# Shaping a nanobody against CutA

The starting design is a 113-residue nanobody modelled against a mostly helical face of CutA, the divalent-cation tolerance protein from Prosthecochloris.

Target sequence: MIERKDDICILQTTVPDESMAETITRAVLEDHLAACVHLSPVKSRYLWKGEISRDDELLLCMKTTMAAVDELERVIRGLHPYEVPEILVLPVAGGSEDYIAWVEGCISGRR

Starting binder: EVQLVESGGGVVQPGGSLRLSCVASRITLSGYVVAWYRQTPGNQRDWLATIISSGSTYYADSVKGRFTVSRDNAKNTVYLQMNSLRPEDTALYYCRDIDDDYWGQGTLVTVSS

Predicted structure:
């Protein structure tokens, strides 16, 4: 059964290398700001100074709650190597009941 | 107006130590995310160390084991203790209030042989 829940969200950011990914991942998991971090290699294309730039990066997708996401964002900005990092928050329309409870349990008590 | 003021920079021999201070006016840094960066001429600021709201600390690989960030809430101050300094640590050092996105003016550290 999919439970509708507006407390849960995914925070996305990209980092240039695995060393930064591991630092951010450890920080957010150890301080209970995210329940899970998915790491995916990505090939980025974007406009910069009138040209298409190309980078190889790592995408971090973090399962968290709306209550924790502001602190999560601050921690990521404090560790992130980019001056203007990609930080996007994706609302979660719903999920399996046990998984949502697990995410909330990982994070609760930190607030 | 919020201001961050770094101090404690100076000239030191290789292997020496310095403690930098970052003092805020008009805000309380307690519970804030505060980070230290350094910059050499012609380059971007490099991230060094961060103390987060919980008090946990994180470090760039280049300074891990040599630098320590800490916070003294009674003095509204964040410190960067720098040990085993090397000539490549010569730079302008900045603190940054991540919560409000303010930077200090910087304090110069010179490690000369």
């Amino acid at each position: 059964m999919i439970e509708r829940k507006d407390d849960i969200c995914i925070l996305q950011t990209t980092v240039p290398d695995e060393s930064m990914a591991e630092t951010i991942t450890r920080a957010v998991l150890e301080d209970h700001l995210a329940a899970c971090v998915h790491l995916s290699p990505v090939k980025s294309r974007y406009l910069w100074k009138g040209e298409i730039s190309r980078d190889d990066e790592l995408l971090l997708c973090m399962k968290t709650t709306m209550a924790a996401v502001d602190e999560l964002e601050r921690v990521i900005r404090g560790l992130h190597p980019y001056e203007v990092p990609e930080i996007l928050v994706l609302p979660v329309a719903g999920g399996s009941e046990d998984y949502i409870a697990w995410v909330e349990g990982c994070i609760s008590g930190r607030r | 107006e919020v201001q961050l003021v770094e101090s404690g920079g100076g000239v030191v021999q290789p292997g020496g130590s310095l403690r930098l201070s970052c003092v805020a006016s008009r805000i309380t840094l307690s519970g804030y995310v505060v980070a230290w960066y350094r910059q050499t001429p012609g380059n971007q600021r490099d991230w060094l160390a961060t103390i987060i709201s919980s008090g946990s600390t994180y470090y760039a690989d280049s300074v891990k084991g040599r630098f320590t960030v800490s916070r003294d809430n009674a003095k509204n101050t964040v410190y960067l203790q720098m040990n085993s300094l090397r000539p490549e640590d010569t730079a302008l050092y900045y603190c940054r209030d991540i919560d409000d996105d303010y930077w200090g003016q910087g304090t110069l550290v010179t490690v000369s042989s």

Every structure and binding effect described here is computed, not measured. Numbering is sequential along each chain and follows no antibody scheme.

The binder's CDR2 covers target Ala27, Val75, Gly78 and Leu79, while its serines hydrogen-bond to target Asp31 and Glu71. CDR1 and CDR3 meet at target Arg74. In the framework, binder Trp47 lies against target Met20, Thr23 and Leu79. Each candidate is compared with the reference, the best design so far.

## p.Thr50Glu + p.Ile52Leu + p.Ser56Asp + p.Ile98Val

Binder Thr50 contacts target Gly78 and Leu79, Ile52 and Ser56 meet target Asp31, and Ile98 rests on target Arg74, Arg77 and Gly78. These four substitutions greatly loosen the predicted grip.

No reliable pose emerges. Placing new carboxylates near target Asp31 and the nonpolar Leu79 may be costly, but no substitution is isolated.

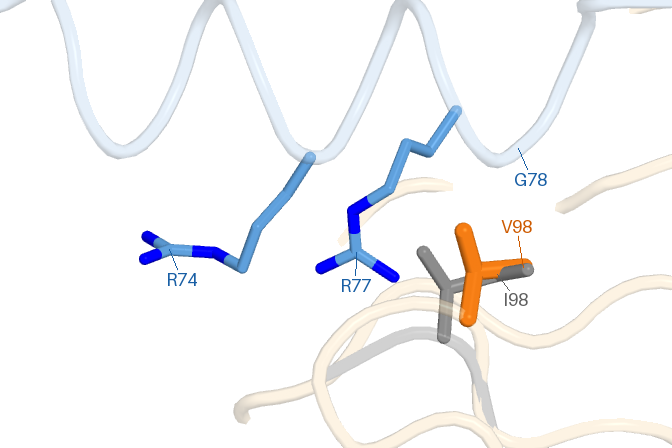
Binder p.Ile98Val overlaid on the earlier pose, with the old side chain gray, the new one orange, and target Arg74, Arg77 and Gly78 blue. Throughout, dashed lines are the polar contacts of just the one model drawn; the description keeps to bonds found in a majority of the models.

## p.Gly55Asp + p.Tyr58Trp

Binder Gly55 makes no lasting contact, while Tyr58 lies against target Ala27 and Leu79. In the prediction, this pair appears to boost binding and becomes the reference.

Trp58 additionally reaches target Thr23 and Arg26, although binder Ile52 loses target Asp31. The broader ring may bury more surface. Asp55 finds no steady partner, but could contribute indirectly.

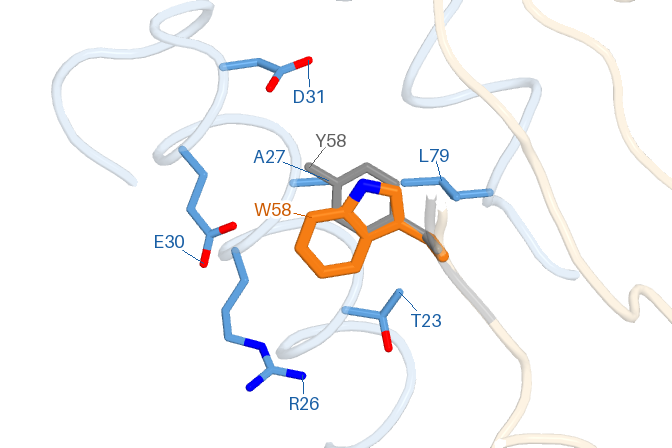
Binder p.Tyr58Trp with target Thr23, Arg26, Ala27 and Leu79.

## p.Ile52Pro + p.Trp58Phe

Binder Ile52 touches target Val75, and Trp58 spans target Thr23, Arg26, Ala27 and Leu79. Computed binding for this pair is much weaker.

The binder's placement becomes uncertain. Proline may distort the CDR2 backbone, and phenylalanine offers less surface than tryptophan.

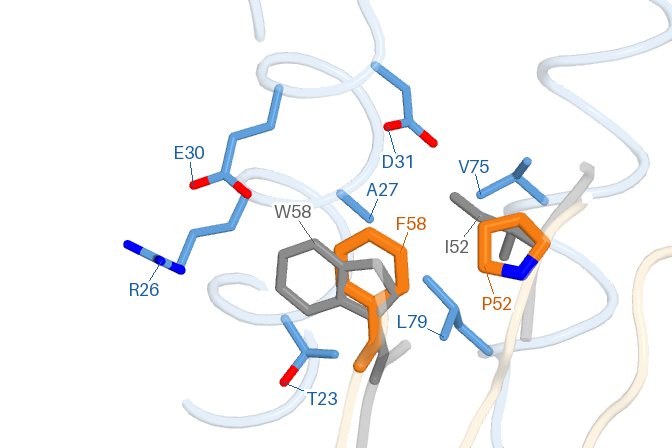
Binder p.Trp58Phe + p.Ile52Pro with target Thr23, Ala27, Val75 and Leu79.

## p.Val33Ile + p.Thr50Phe + p.Ser53Arg + p.Ile98Trp

Binder Val33 and Ile98 share target Arg74, Thr50 meets target Gly78, and Ser53 hydrogen-bonds to target Glu71. With all four replaced, the modelled grip is far looser.

There is no dependable pose to inspect. Every side chain grows, so crowding is a plausible cause.

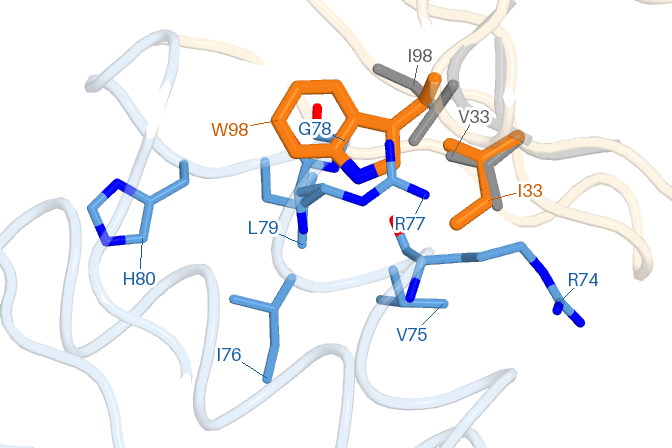
Binder p.Ile98Trp + p.Val33Ile overlaid on the earlier pose, with target Arg74, Val75, Arg77 and Gly78.

## p.Val33Trp + p.Ile52Tyr + p.Ile98Tyr + p.Asp99Tyr

Binder Val33, Ile52 and Ile98 line the target helix around Arg74 and Val75, and Asp99 forms a salt bridge with target Arg74. In the model, these substitutions appear to compromise binding severely.

The complex has no clear arrangement. Four new aromatic side chains may be more than this closely fitted surface can accommodate.

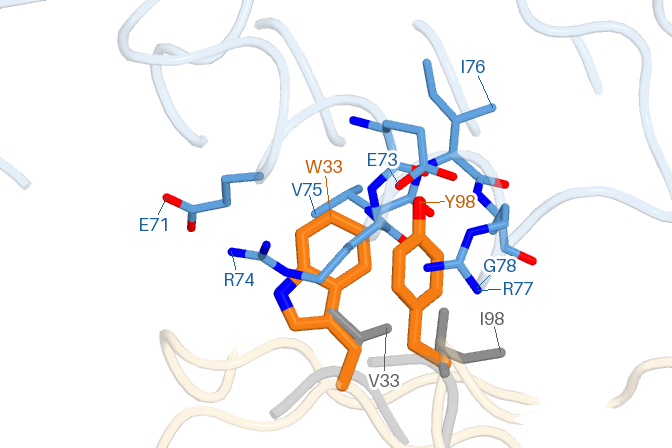
Binder p.Ile98Tyr + p.Val33Trp overlaid on the earlier pose, with target Glu71, Arg74, Val75 and Arg77.

## p.Thr50Ile

Binder Thr50 sits against target Gly78 and Leu79 and hydrogen-bonds to the Gly78 backbone. Computation gives much weaker binding for this substitution.

No trustworthy pose results. Isoleucine removes the hydroxyl and adds bulk, a trade that this reference apparently accommodates poorly.

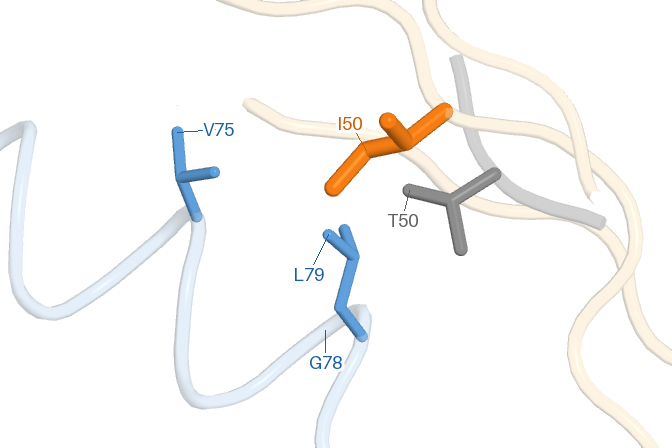
Binder p.Thr50Ile with target Val75, Gly78 and Leu79.

## p.Ser54Arg + p.Ile98Leu

Binder Ser54 hydrogen-bonds to target Asp31, while Ile98 fits against target Arg74, Arg77 and Gly78. Altering both sharply loosens the expected grip.

The new contacts cannot be assigned. Arginine may be too long to replace serine's short hydrogen bond, and leucine branches differently from isoleucine. Either could matter.

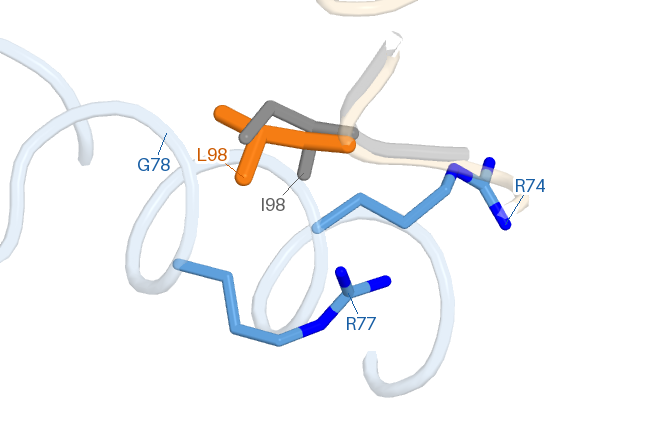
Binder p.Ile98Leu overlaid on the earlier pose, with target Arg74, Arg77 and Gly78.

## p.Val33Ile + p.Ile52Leu + p.Trp58Tyr + p.Asp99Asn

Binder Val33 and Ile52 share target Val75, Trp58 covers the patch around target Ala27, and Asp99 pairs with target Arg74. By the calculation, this set appears to improve binding, and all four substitutions enter the reference.

Ile33 and Leu52 keep their predecessors' partners, while Asn99 still touches target Arg74 without the salt bridge. Tyr58 gives up target Arg26 but hydrogen-bonds to target Glu30. That bond and subtly reshaped aliphatic packing may outweigh the losses, though their contributions cannot be separated.

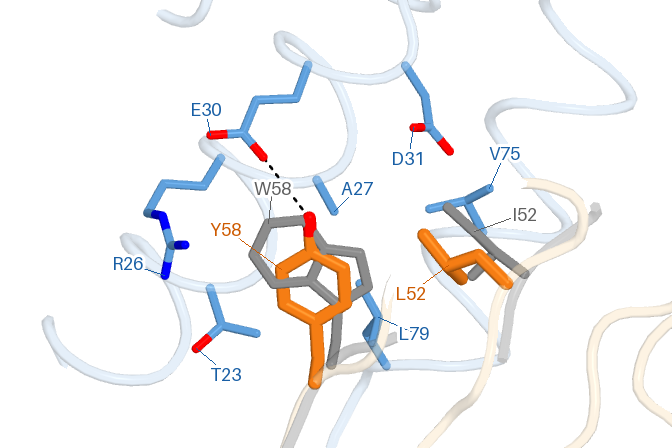
Binder p.Trp58Tyr + p.Ile52Leu with target Ala27, Glu30, Val75 and Leu79.

## p.Ile98Gly

Binder Ile98 contacts target Arg74, Arg77 and Gly78, and its backbone hydrogen-bonds to Arg77. Computed binding with glycine is far weaker.

Gly98 only grazes target Arg74. Removing the side chain probably costs both packing and the rigidity that positions the backbone bond.

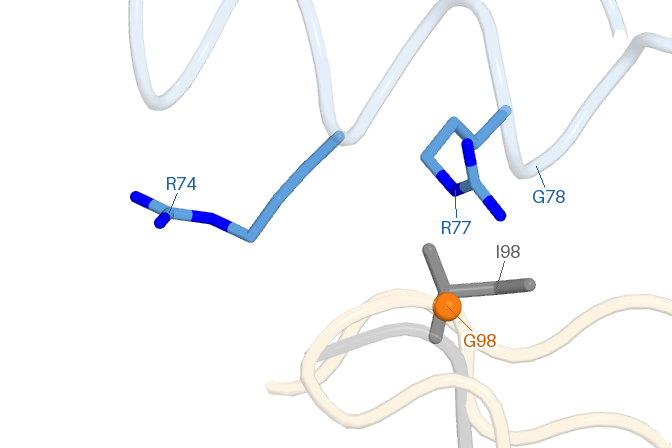
Binder p.Ile98Gly with target Arg74, Arg77 and Gly78.

## p.Ile33Tyr + p.Ser54Arg

Binder Ile33 rests on target Arg74 and Val75, and Ser54 bonds to target Asp31. Replacing them greatly weakens the predicted hold.

Tyr33 keeps both partners and adds packing and a hydrogen bond with target Glu71. Binder Asp101 gains a salt bridge to target Arg77, but Arg54 finds no stable contact. Losing the Asp31 bond may contribute to the decline, which the gained contacts do not explain.

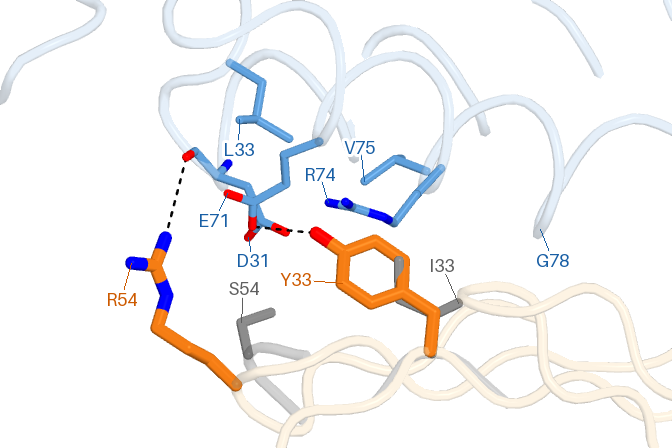
Binder p.Ile33Tyr + p.Ser54Arg with target Asp31, Glu71, Arg74 and Val75.

## p.Leu52Tyr + p.Tyr58Val

Binder Leu52 touches target Val75, while Tyr58 covers target Thr23, Ala27 and Leu79 and bonds to Glu30. In the prediction, this pair appears to impair binding badly.

The pose is unresolved. Valine cannot supply tyrosine's reach or hydroxyl, and a ring at binder position 52 may be too bulky.

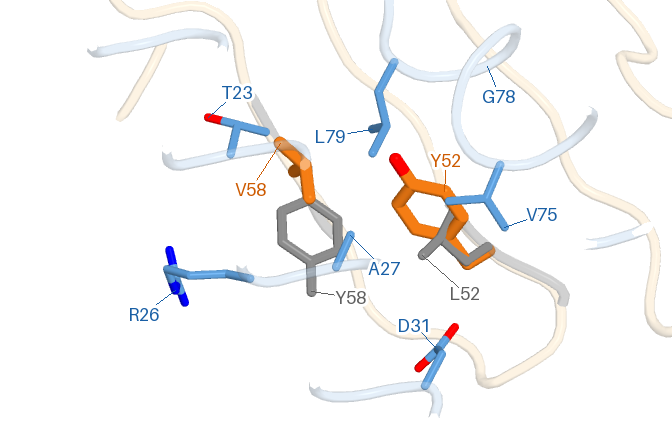
Binder p.Leu52Tyr + p.Tyr58Val overlaid on the earlier pose, with target Thr23, Ala27, Val75 and Leu79.

## p.Thr50Ser + p.Tyr58Ile

Binder Thr50 and Tyr58 both touch target Leu79, and hydrogen-bond to target Gly78 and Glu30 respectively. The calculation gives much weaker binding for this candidate.

No convincing pose is found. Both side chains shrink, which may leave target Leu79 poorly covered, and isoleucine has no hydroxyl to offer Glu30.

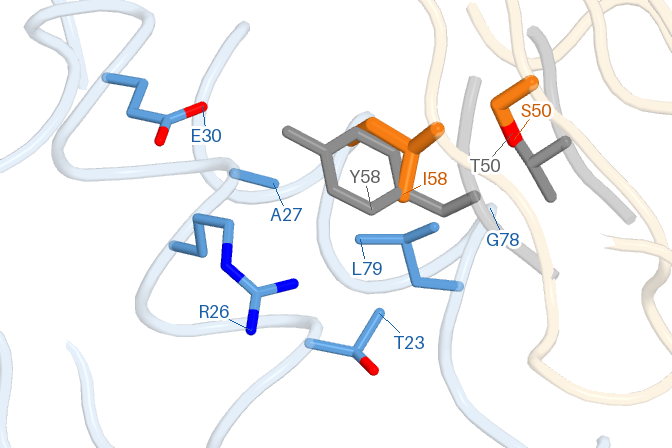
Binder p.Tyr58Ile + p.Thr50Ser with target Ala27, Glu30, Gly78 and Leu79.

## p.Thr50Ile

Binder Thr50 still contacts target Leu79 and bonds to the target's Gly78 backbone, now in a reference carrying Ile33, Leu52, Tyr58 and Asn99. The substitution tightens the predicted grip and is carried forward.

Ile50 lies against target Gly78 and Leu79 without a hydrogen bond. Binder Tyr37 now bonds to the Gly78 backbone, while binder Trp47 releases it and trades target Met20 for Thr23. Binder Leu52 gains target Asp31, and binder Arg45 loses a salt bridge to target Glu83.

Tyr37 may compensate for the missing hydroxyl, freeing position 50 for nonpolar packing. The same substitution fares badly in the earlier reference, so its effect depends on the surrounding sequence.

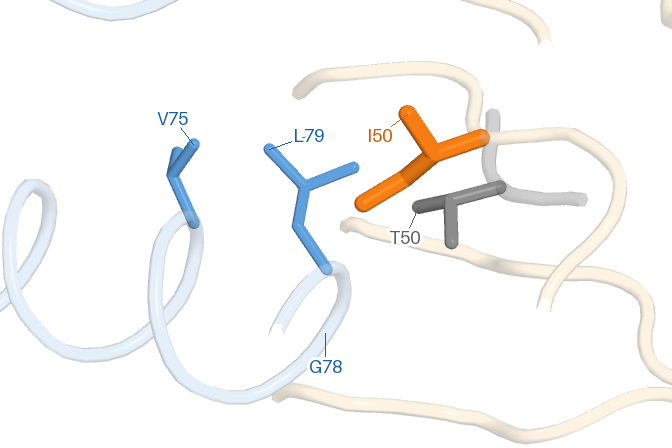
Binder p.Thr50Ile with target Val75, Gly78 and Leu79.

## p.Ile98Gly

Binder Ile98 now rests on target Arg74 and Gly78, keeping its backbone bond to Arg77. In the model, glycine again appears to compromise binding severely.

Gly98 scarcely reaches target Arg74, and binder Asp61 loses its bond to target Ser19. Binder Tyr37 and Arg96 gain bonds to the backbones of target His80 and Arg77 respectively, and Trp47 regains target Met20. These gains seem unable to replace the isoleucine's packing.

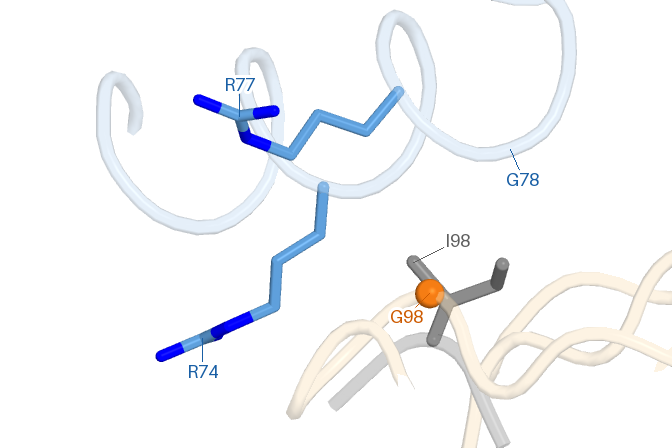
Binder p.Ile98Gly with target Arg74, Arg77 and Gly78.

## p.Leu52Phe

Binder Leu52 fits against target Asp31 and Val75. Computed binding with phenylalanine is far weaker.

The binder cannot be placed reliably. Both residues are hydrophobic, so the ring's size and flat shape are the likelier problem.

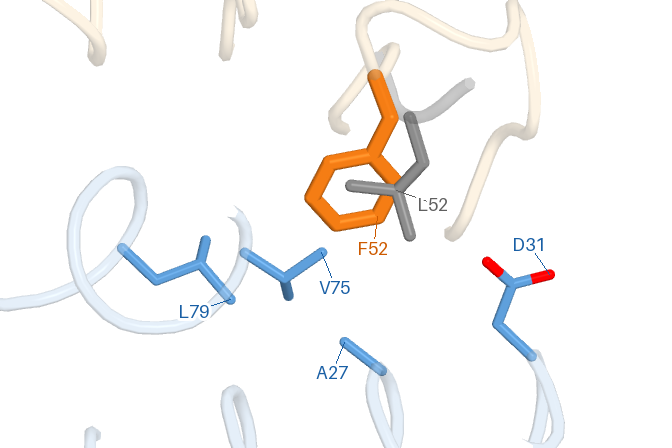
Binder p.Leu52Phe with target Ala27, Asp31, Val75 and Leu79.

## p.Ile33Leu + p.Ser56Pro

Binder Ile33 contacts target Arg74 and Val75, and Ser56 hydrogen-bonds to target Asp31. This pair leaves the modelled grip much looser.

Leu33 keeps the same partners, whereas Pro56 only brushes target Asp31. The lost hydroxyl and a constrained loop are plausible causes, though leucine's shape may also count.

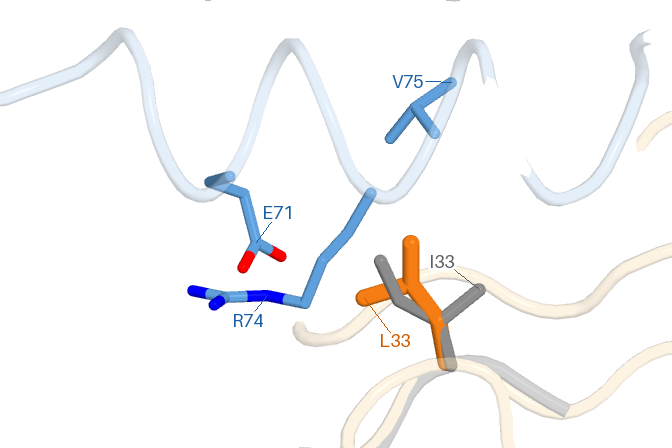
Binder p.Ile33Leu with target Glu71, Arg74 and Val75.

## The final design and what CutA favors

The best design is the reference established by the second p.Thr50Ile candidate: EVQLVESGGGVVQPGGSLRLSCVASRITLSGYIVAWYRQTPGNQRDWLAIILSSDSTYYADSVKGRFTVSRDNAKNTVYLQMNSLRPEDTALYYCRDINDDYWGQGTLVTVSS

It differs from the start by p.Val33Ile + p.Thr50Ile + p.Ile52Leu + p.Gly55Asp + p.Asp99Asn. Its interface is modelled with confidence, and its predicted binding is far better than the starting design's.

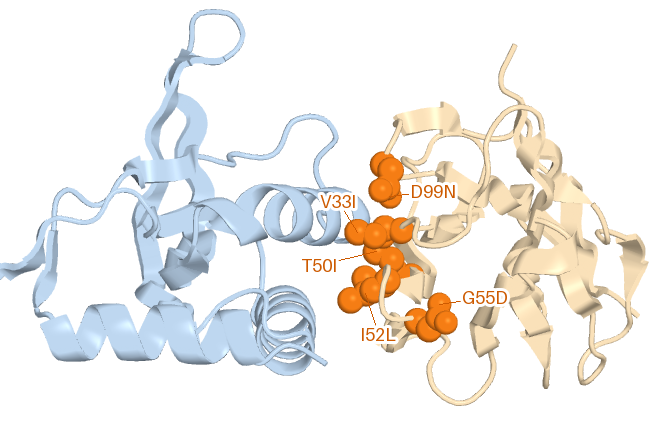
The whole final complex, with the target pale blue, the binder pale orange, and side chains that differ from the start as orange spheres.

The predictions favor medium-sized aliphatic side chains along the target helix from Arg74 to Leu79, supplied by binder Ile33, Ile50, Leu52 and Ile98. Single substitutions support isoleucine over glycine at 98 and leucine over phenylalanine at 52. Isoleucine at 50 helps only in the later setting, where binder Tyr37 bonds to the target's Gly78 backbone.

Around this core, they favor hydroxyls facing the target's acids: binder Ser53 to target Glu71, Ser54 and Ser56 to target Asp31, and Tyr58 to target Glu30. Binder position 58 suits tyrosine or tryptophan over target Ala27, while the salt bridge from position 99 appears dispensable.

They disfavor glycine at binder position 98 and phenylalanine at 52. Candidates with CDR2 prolines, arginines replacing the serines, aliphatic residues at 58, or rings at 33, 50 or 98 also fare poorly, although those warnings rest on combined substitutions.